Editing a minibinder against a bacterial TPM domain protein

The target is a bacterial TPM domain-containing protein, possibly one domain of it: MSGAKQFFNQQQQQEILAAIQKAESLTSGEIRLHLEDHCKGDPFQRGLALFAKLKMHTTAEKNGVLFYLAVVDHKFAIIADEGIHQKVPEGFWDAIKDGMREQFMQAEFLKGLIDGITAAGQQLGAHFPRQSNDKNELSDEISFGNEN

The starting design is a 71-residue minibinder: MSKRERMLRQAVRAYESFRERGGKIPVLAALLPDGRIVFVLFGGWDDDEDDEELFQRMFRSLLRQIEELRQ

In silico complex, binder last:
């Protein structure tokens, strides 16, 4: 039984989804969150596998961003496609990581995550603004890991 | 420049950055299975987290990717 599915209650999950939807309303980019209990292997390889599994690499402008948490192992990652990475200011991802870590150490998991998502969304909106003709899939459900 | 050479140079820069900046884990370039480059930043939130061990695990994984590019 996964602690990840209970890590955020239903209200908190809706707040996360609202933050993702708000961020994505400004951009052609994609933001996803994956939660699981344990990071299988190392987080580097796990994040890459999830980025591909969630099809984050299929955006036309290389502007997918995946947030990953292993809630029992107390580990997290941010995986960013090349298009958005090349546009953000120097130190941007480090600032998000440091802010998230600081909040997580204070048990402010919801705030830390929403702040990170919001910051990523602002950069996506600035560099890849949503076009009036963009088709957006509004189903950005939180992804939960299951052992296969 | 071959993709292997690019990734090797990225790995060298990441290692130097980690050592020169007091053991703060840097952003790492990485390859998806289809050969696309993405960027990974890893962290933890335990107060006893050892960034050296975390970096070495990530760095070994990156080296394995580079080794598979020898073809």
């Amino acid at each position: 039984m996964s602690g990840a599915k209970q890590f955020f209650n239903q209200q908190q999950q809706q707040e996360i989804l609202a933050a993702i939807q708000k961020a994505e309303s400004l951009t052609s980019g994609e933001i996803r969150l994956h939660l699981e209990d344990h990071c299988k292997g190392d987080p580097f390889q796990r994040g890459l596998a999830l980025f591909a599994k969630l099809k984050m690499h299929t955006t036309a402008e290389k502007n997918g961003v995946l947030f990953y948490l292993a809630v029992v192992d107390h580990k997290f990652a941010i995986i960013a496609d090349e298009g958005i990475h090349q546009k953000v200011p120097e130190g941007f991802w480090d600032a998000i990581k440091d802010g998230m870590r600081e909040q997580f150490m204070q048990a402010e998991f919801l705030k830390g995550l929403i702040d990170g998502i919001t910051a990523a969304g602002q950069q996506l909106g600035a560099h890849f603004p949503r076009q009036s003709n963009d088709k957006n899939e509004l189903s950005d459900e939180i992804s939960f890991g299951n052992e296969n | 420049m071959s993709k292997r050479e690019r990734m090797l140079r990225q790995a060298v820069r990441a290692y130097e950055s980690f050592r020169e900046r007091g053991g703060k884990i840097p952003v790492l370039a990485a390859l998806l299975p289809d050969g696309r480059i993405v960027f990974v930043l890893f962290g933890g939130w335990d107060d006893d987290e050892d960034d050296e061990e975390l970096f070495q695990r990530m760095f070994r994984s990156l080296l394995r990717q580079i080794e598979e590019l020898r073809q």

The binder's second strand pairs with the target strand running through F76, I78 and A80. Its first strand and second helix lie against the target helix bearing F44, while binder W45 reaches from a loop toward target F104 and F109. All structures and outcomes here are computed, not measured, with each effect drawn from comparing predicted interfaces. Every edit is made to the binder and judged against the reference, the best design so far.

Trial 1. Problem: Binder F39, in the second strand, rests against target E82 and H85. What does F39->L do? Solution: It is predicted to bind far worse. Leucine keeps the backbone hydrogen bond to target A80 and still meets H85, but loses E82. A broad ring probably covers this surface better.

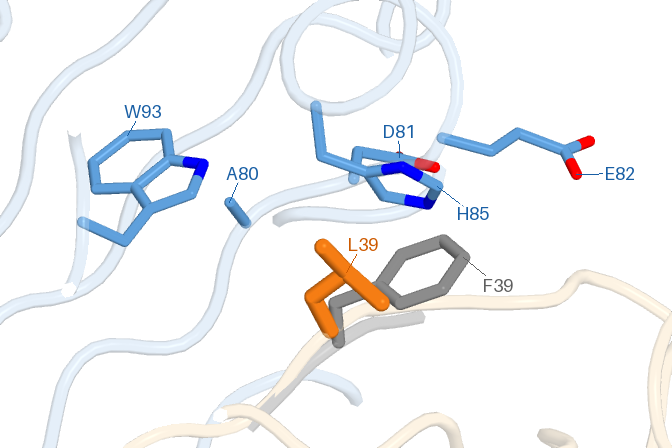
F39->L beside target A80, E82 and H85, with the old side chain gray, the new one orange and target residues blue. Each close-up shows one of several predicted models, with close polar atoms joined by dashes; the text follows the consensus of the predictions, so the two can differ.

Trial 2. Problem: In the first strand, binder L28 leans on target F44. How does L28->G fare? Solution: Predicted binding is much weaker, and the model finds no reliable placement for the binder. Glycine likely both removes nonpolar contact and loosens the strand.

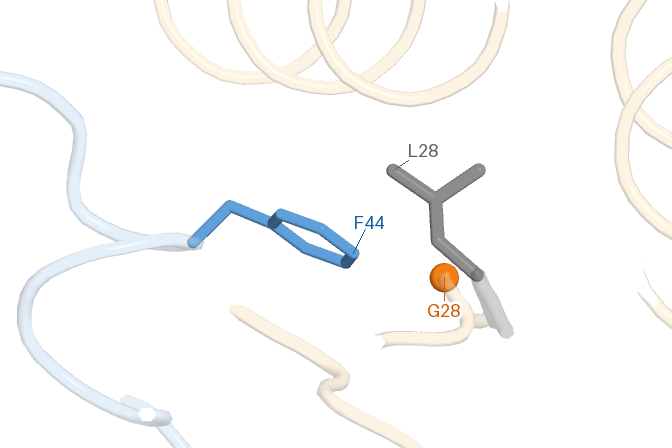
L28->G next to target F44.

Trial 3. Problem: Binder R57, on the second helix, only grazes target D42. What follows from R57->H? Solution: The edit comes out behind in the prediction. Histidine settles against D42, but the salt bridge from binder K24 to target D98 disappears. Arginine's positive charge may suit the acidic neighbor better.

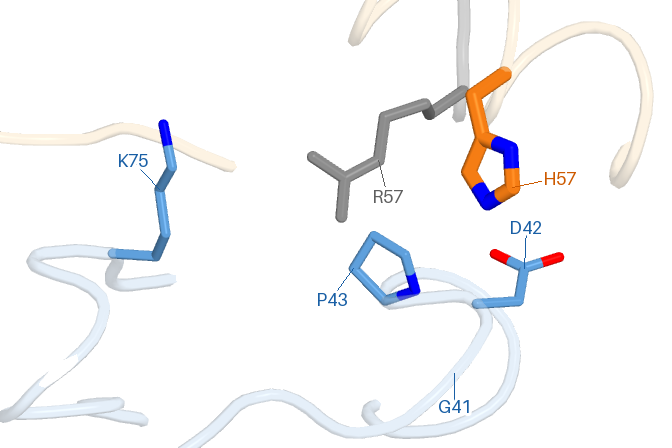
R57->H near target G41, D42, P43 and K75.

Trial 4. Problem: Binder V40, in the second strand, sits against target F44 and I79. What is the effect of V40->I? Solution: It is predicted to boost binding, and the design becomes the reference. Isoleucine keeps both partners, although binder S61 loses its hydrogen bond to target Q45. The extra carbon plausibly fills this nonpolar space more snugly, while the branched shape still suits a strand.

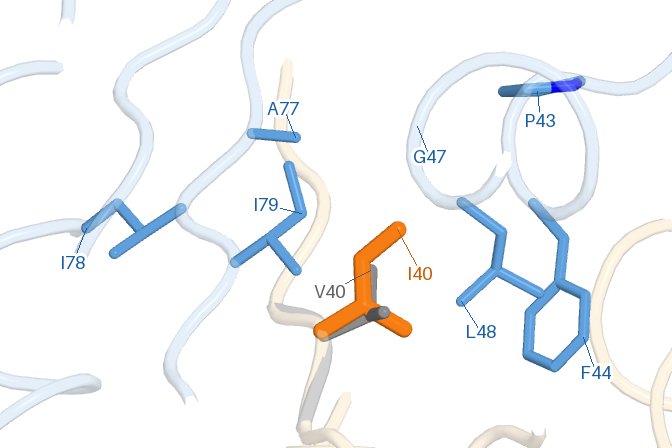
V40->I among target F44, L48 and I79.

Trial 5. Problem: Binder S17, on the first helix, has no lasting contact with the target. What happens with S17->R? Solution: The design falls far behind in the prediction. Arginine finds no steady partner either. Elsewhere, binder R6 loses its salt bridge to target E82, and binder R57 nears the similarly charged target K75. These distant shifts offer no clear explanation.

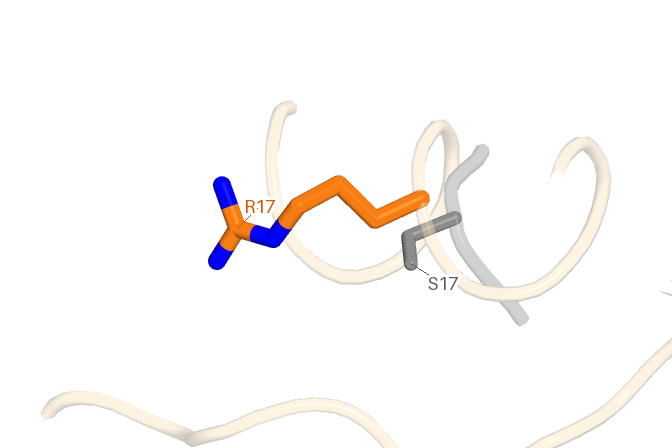
S17->R, with no target residue close enough to draw.

Trial 6. Problem: From the second strand, binder L41 touches target W93, D94 and K97. How does L41->F compare? Solution: It is predicted to diminish binding sharply. The backbone still pairs with target I78, but the ring trades K97 for H85, and salt bridges to target E82 and D98 vanish. The bulkier side chain may nudge the binder out of position.

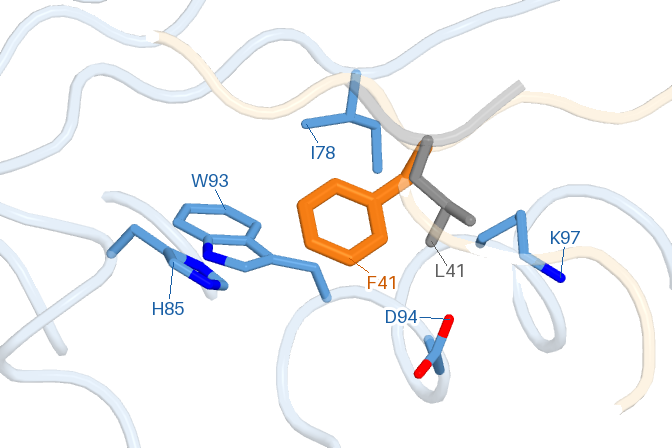
L41->F among target I78, H85, W93, D94 and K97.

Trial 7. Problem: Binder E49, in a loop, forms a salt bridge with target K75. What does E49->D change? Solution: Predicted binding stays about level, and the reference stands. Aspartate makes the same bridge, so the loop apparently accommodates either length of acid.

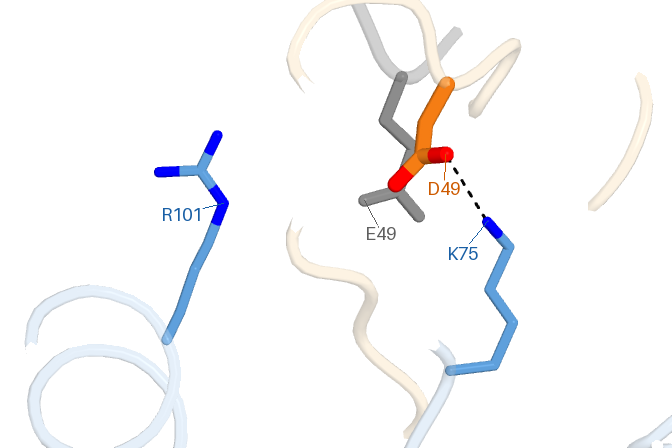
E49->D near target K75 and R101.

Trial 8. Problem: Binder G44 ends the second strand, its backbone hydrogen-bonded to target R101. What comes of G44->Q? Solution: The design is predicted to bind better, so the reference now carries V40->I/G44->Q. Glutamine retains that bond and lies along target K75, while binder D47 and R57 gain contact with target M105 and P43, respectively. The added surface, and perhaps a steadier backbone, could account for the gain.

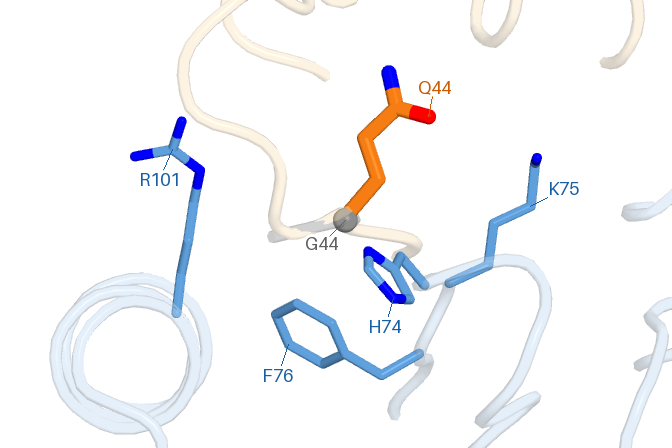
G44->Q beside target H74, K75, F76 and R101.

Trial 9. Problem: Just before it, binder G43 pairs backbone to backbone with target F76. Where does G43->L lead? Solution: Predicted binding drops steeply, leaving the binder's position uncertain. There may be no room for leucine where the strands meet.

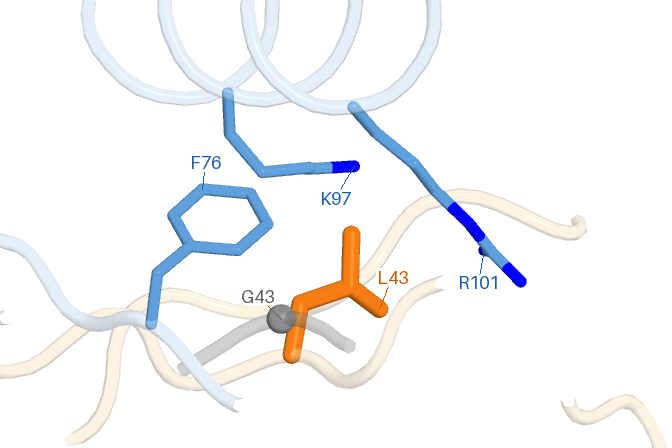
G43->L near target F76, K97 and R101.

Trial 10. Problem: On the second helix, binder L54 presses against target P43. What results from L54->K? Solution: It comes out far behind in the prediction, with no dependable bound arrangement. Lysine probably brings an unwelcome charge to a nonpolar contact, with positive target K75 and R101 nearby.

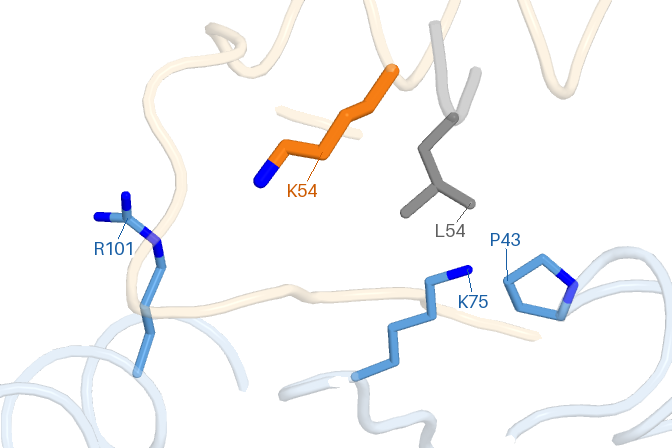
L54->K near target P43, K75 and R101.

Trial 11. Problem: Binder S17 still lacks a steady target partner. How does S17->R fare now that the reference includes Q44? Solution: Predicted binding is essentially unchanged, and the edit is not kept. Arginine again makes no lasting contact. The contrast with trial 5 suggests dependence on the surrounding sequence, or variability in the prediction.

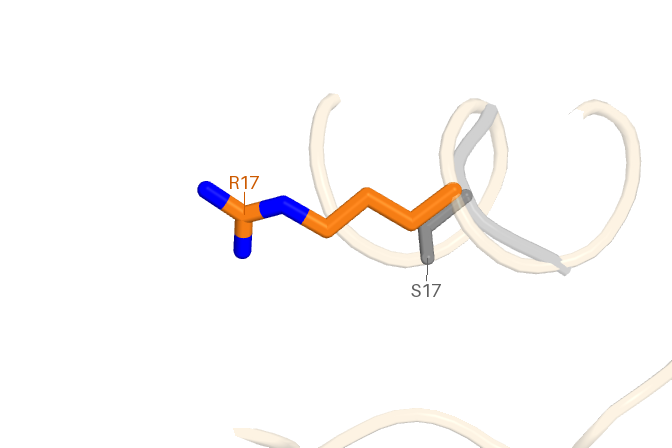
S17->R, with no target residue within drawing range.

Trial 12. Problem: Binder R6, on the first helix, makes a salt bridge with target E82. What does R6->M do? Solution: The prediction puts it about even with the reference, which stays. Methionine has no steady target contact, and binder D47 leaves target M105. The bridge seems to add little, perhaps because water competes for both charges.

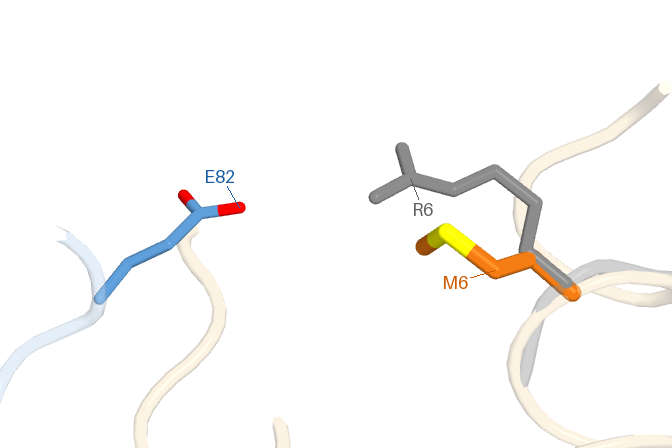
R6->M near target E82.

Trial 13. Problem: Binder V27, in a loop, touches target W93. What is the effect of V27->W? Solution: It is predicted to bind about as well, and is not adopted. Tryptophan also reaches target I78, A80 and H85, while binder L41 loses target D94. The cost of fitting the large ring may offset its wider contact.

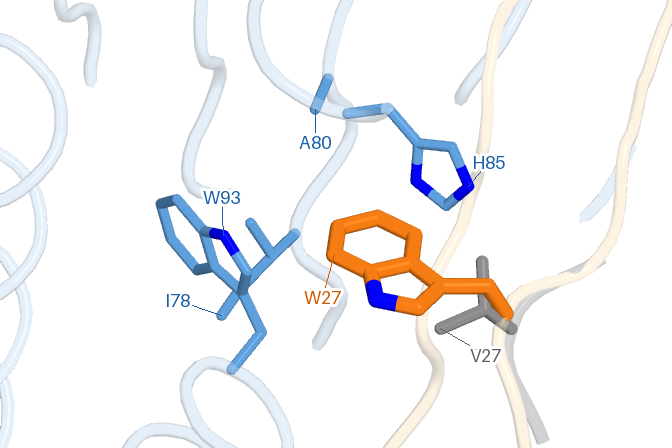
V27->W among target I78, A80, H85 and W93.

Trial 14. Problem: In the second strand, binder F42 nestles among target C39, P43, Y68, F76 and A77. How does F42->W compare? Solution: Predicted binding holds steady, so the reference keeps phenylalanine. Tryptophan retains all those neighbors and adds target K75, suggesting room for a larger ring but little benefit from it.

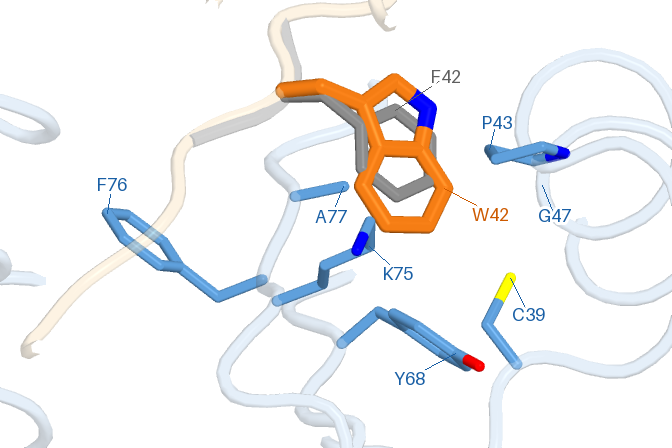
F42->W among target C39, P43, Y68, K75, F76 and A77.

Trial 15. Problem: Binder V38, also in the second strand, contacts target F51, I79 and D81. What happens with V38->M? Solution: The two designs roughly tie in the prediction, and valine stays. Methionine keeps F51 and exchanges I79 and D81 for target L48. It may simply swap one nonpolar contact for another of similar worth.

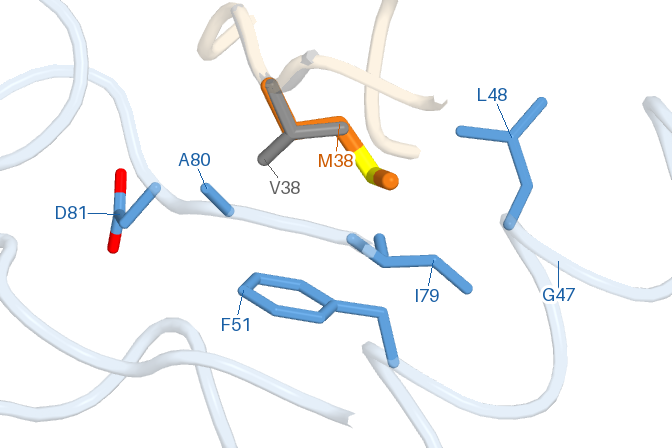
V38->M near target L48, F51, I79 and D81.

Trial 16. Problem: Binder F42 still lies among target C39, P43, Y68, F76 and A77. What does F42->L do? Solution: Predicted binding is far weaker. Leucine holds P43 and A77 and picks up target F44, but loses C39, Y68 and F76. Since tryptophan is tolerated, this pocket appears to need an aromatic ring's breadth and reach.

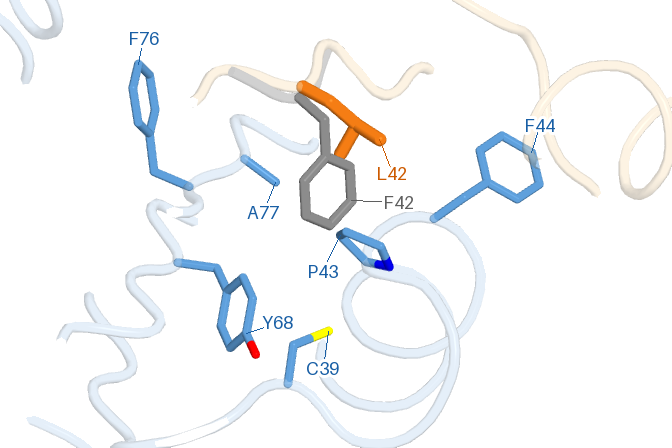
F42->L among target C39, P43, F44, Y68, F76 and A77.

The best design overall comes from trial 8 and carries V40->I/G44->Q. It is predicted to bind far better than the start, with a confidently modelled interface: MSKRERMLRQAVRAYESFRERGGKIPVLAALLPDGRIVFILFGQWDDDEDDEELFQRMFRSLLRQIEELRQ

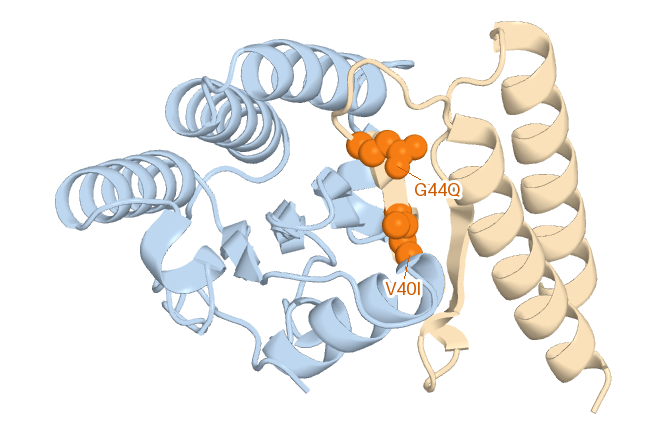
The final complex, with the target pale blue, the binder pale orange and side chains that differ from the start as orange spheres.

The predictions favor a binder strand paired with target F76, I78 and A80, backed by nonpolar cover over target P43, F44, L48 and I79. Along that strand, they favor valine or methionine at binder position 38, phenylalanine at 39, isoleucine at 40, leucine at 41, an aromatic ring at 42, glycine at 43 and glutamine at 44. Beside it, they favor keeping binder L28, L54 and R57. Binder W45 also makes broad contact, though no trial tests it.

Binder positions 6, 27 and 49 tolerate the edits tried without a predicted gain, and arginine at 17 is neutral at best. The predictions argue against replacing the rings at binder 39 or 42 with leucine, adding bulk at 41 or 43, stripping the side chain from 28, or placing a positive charge at 54.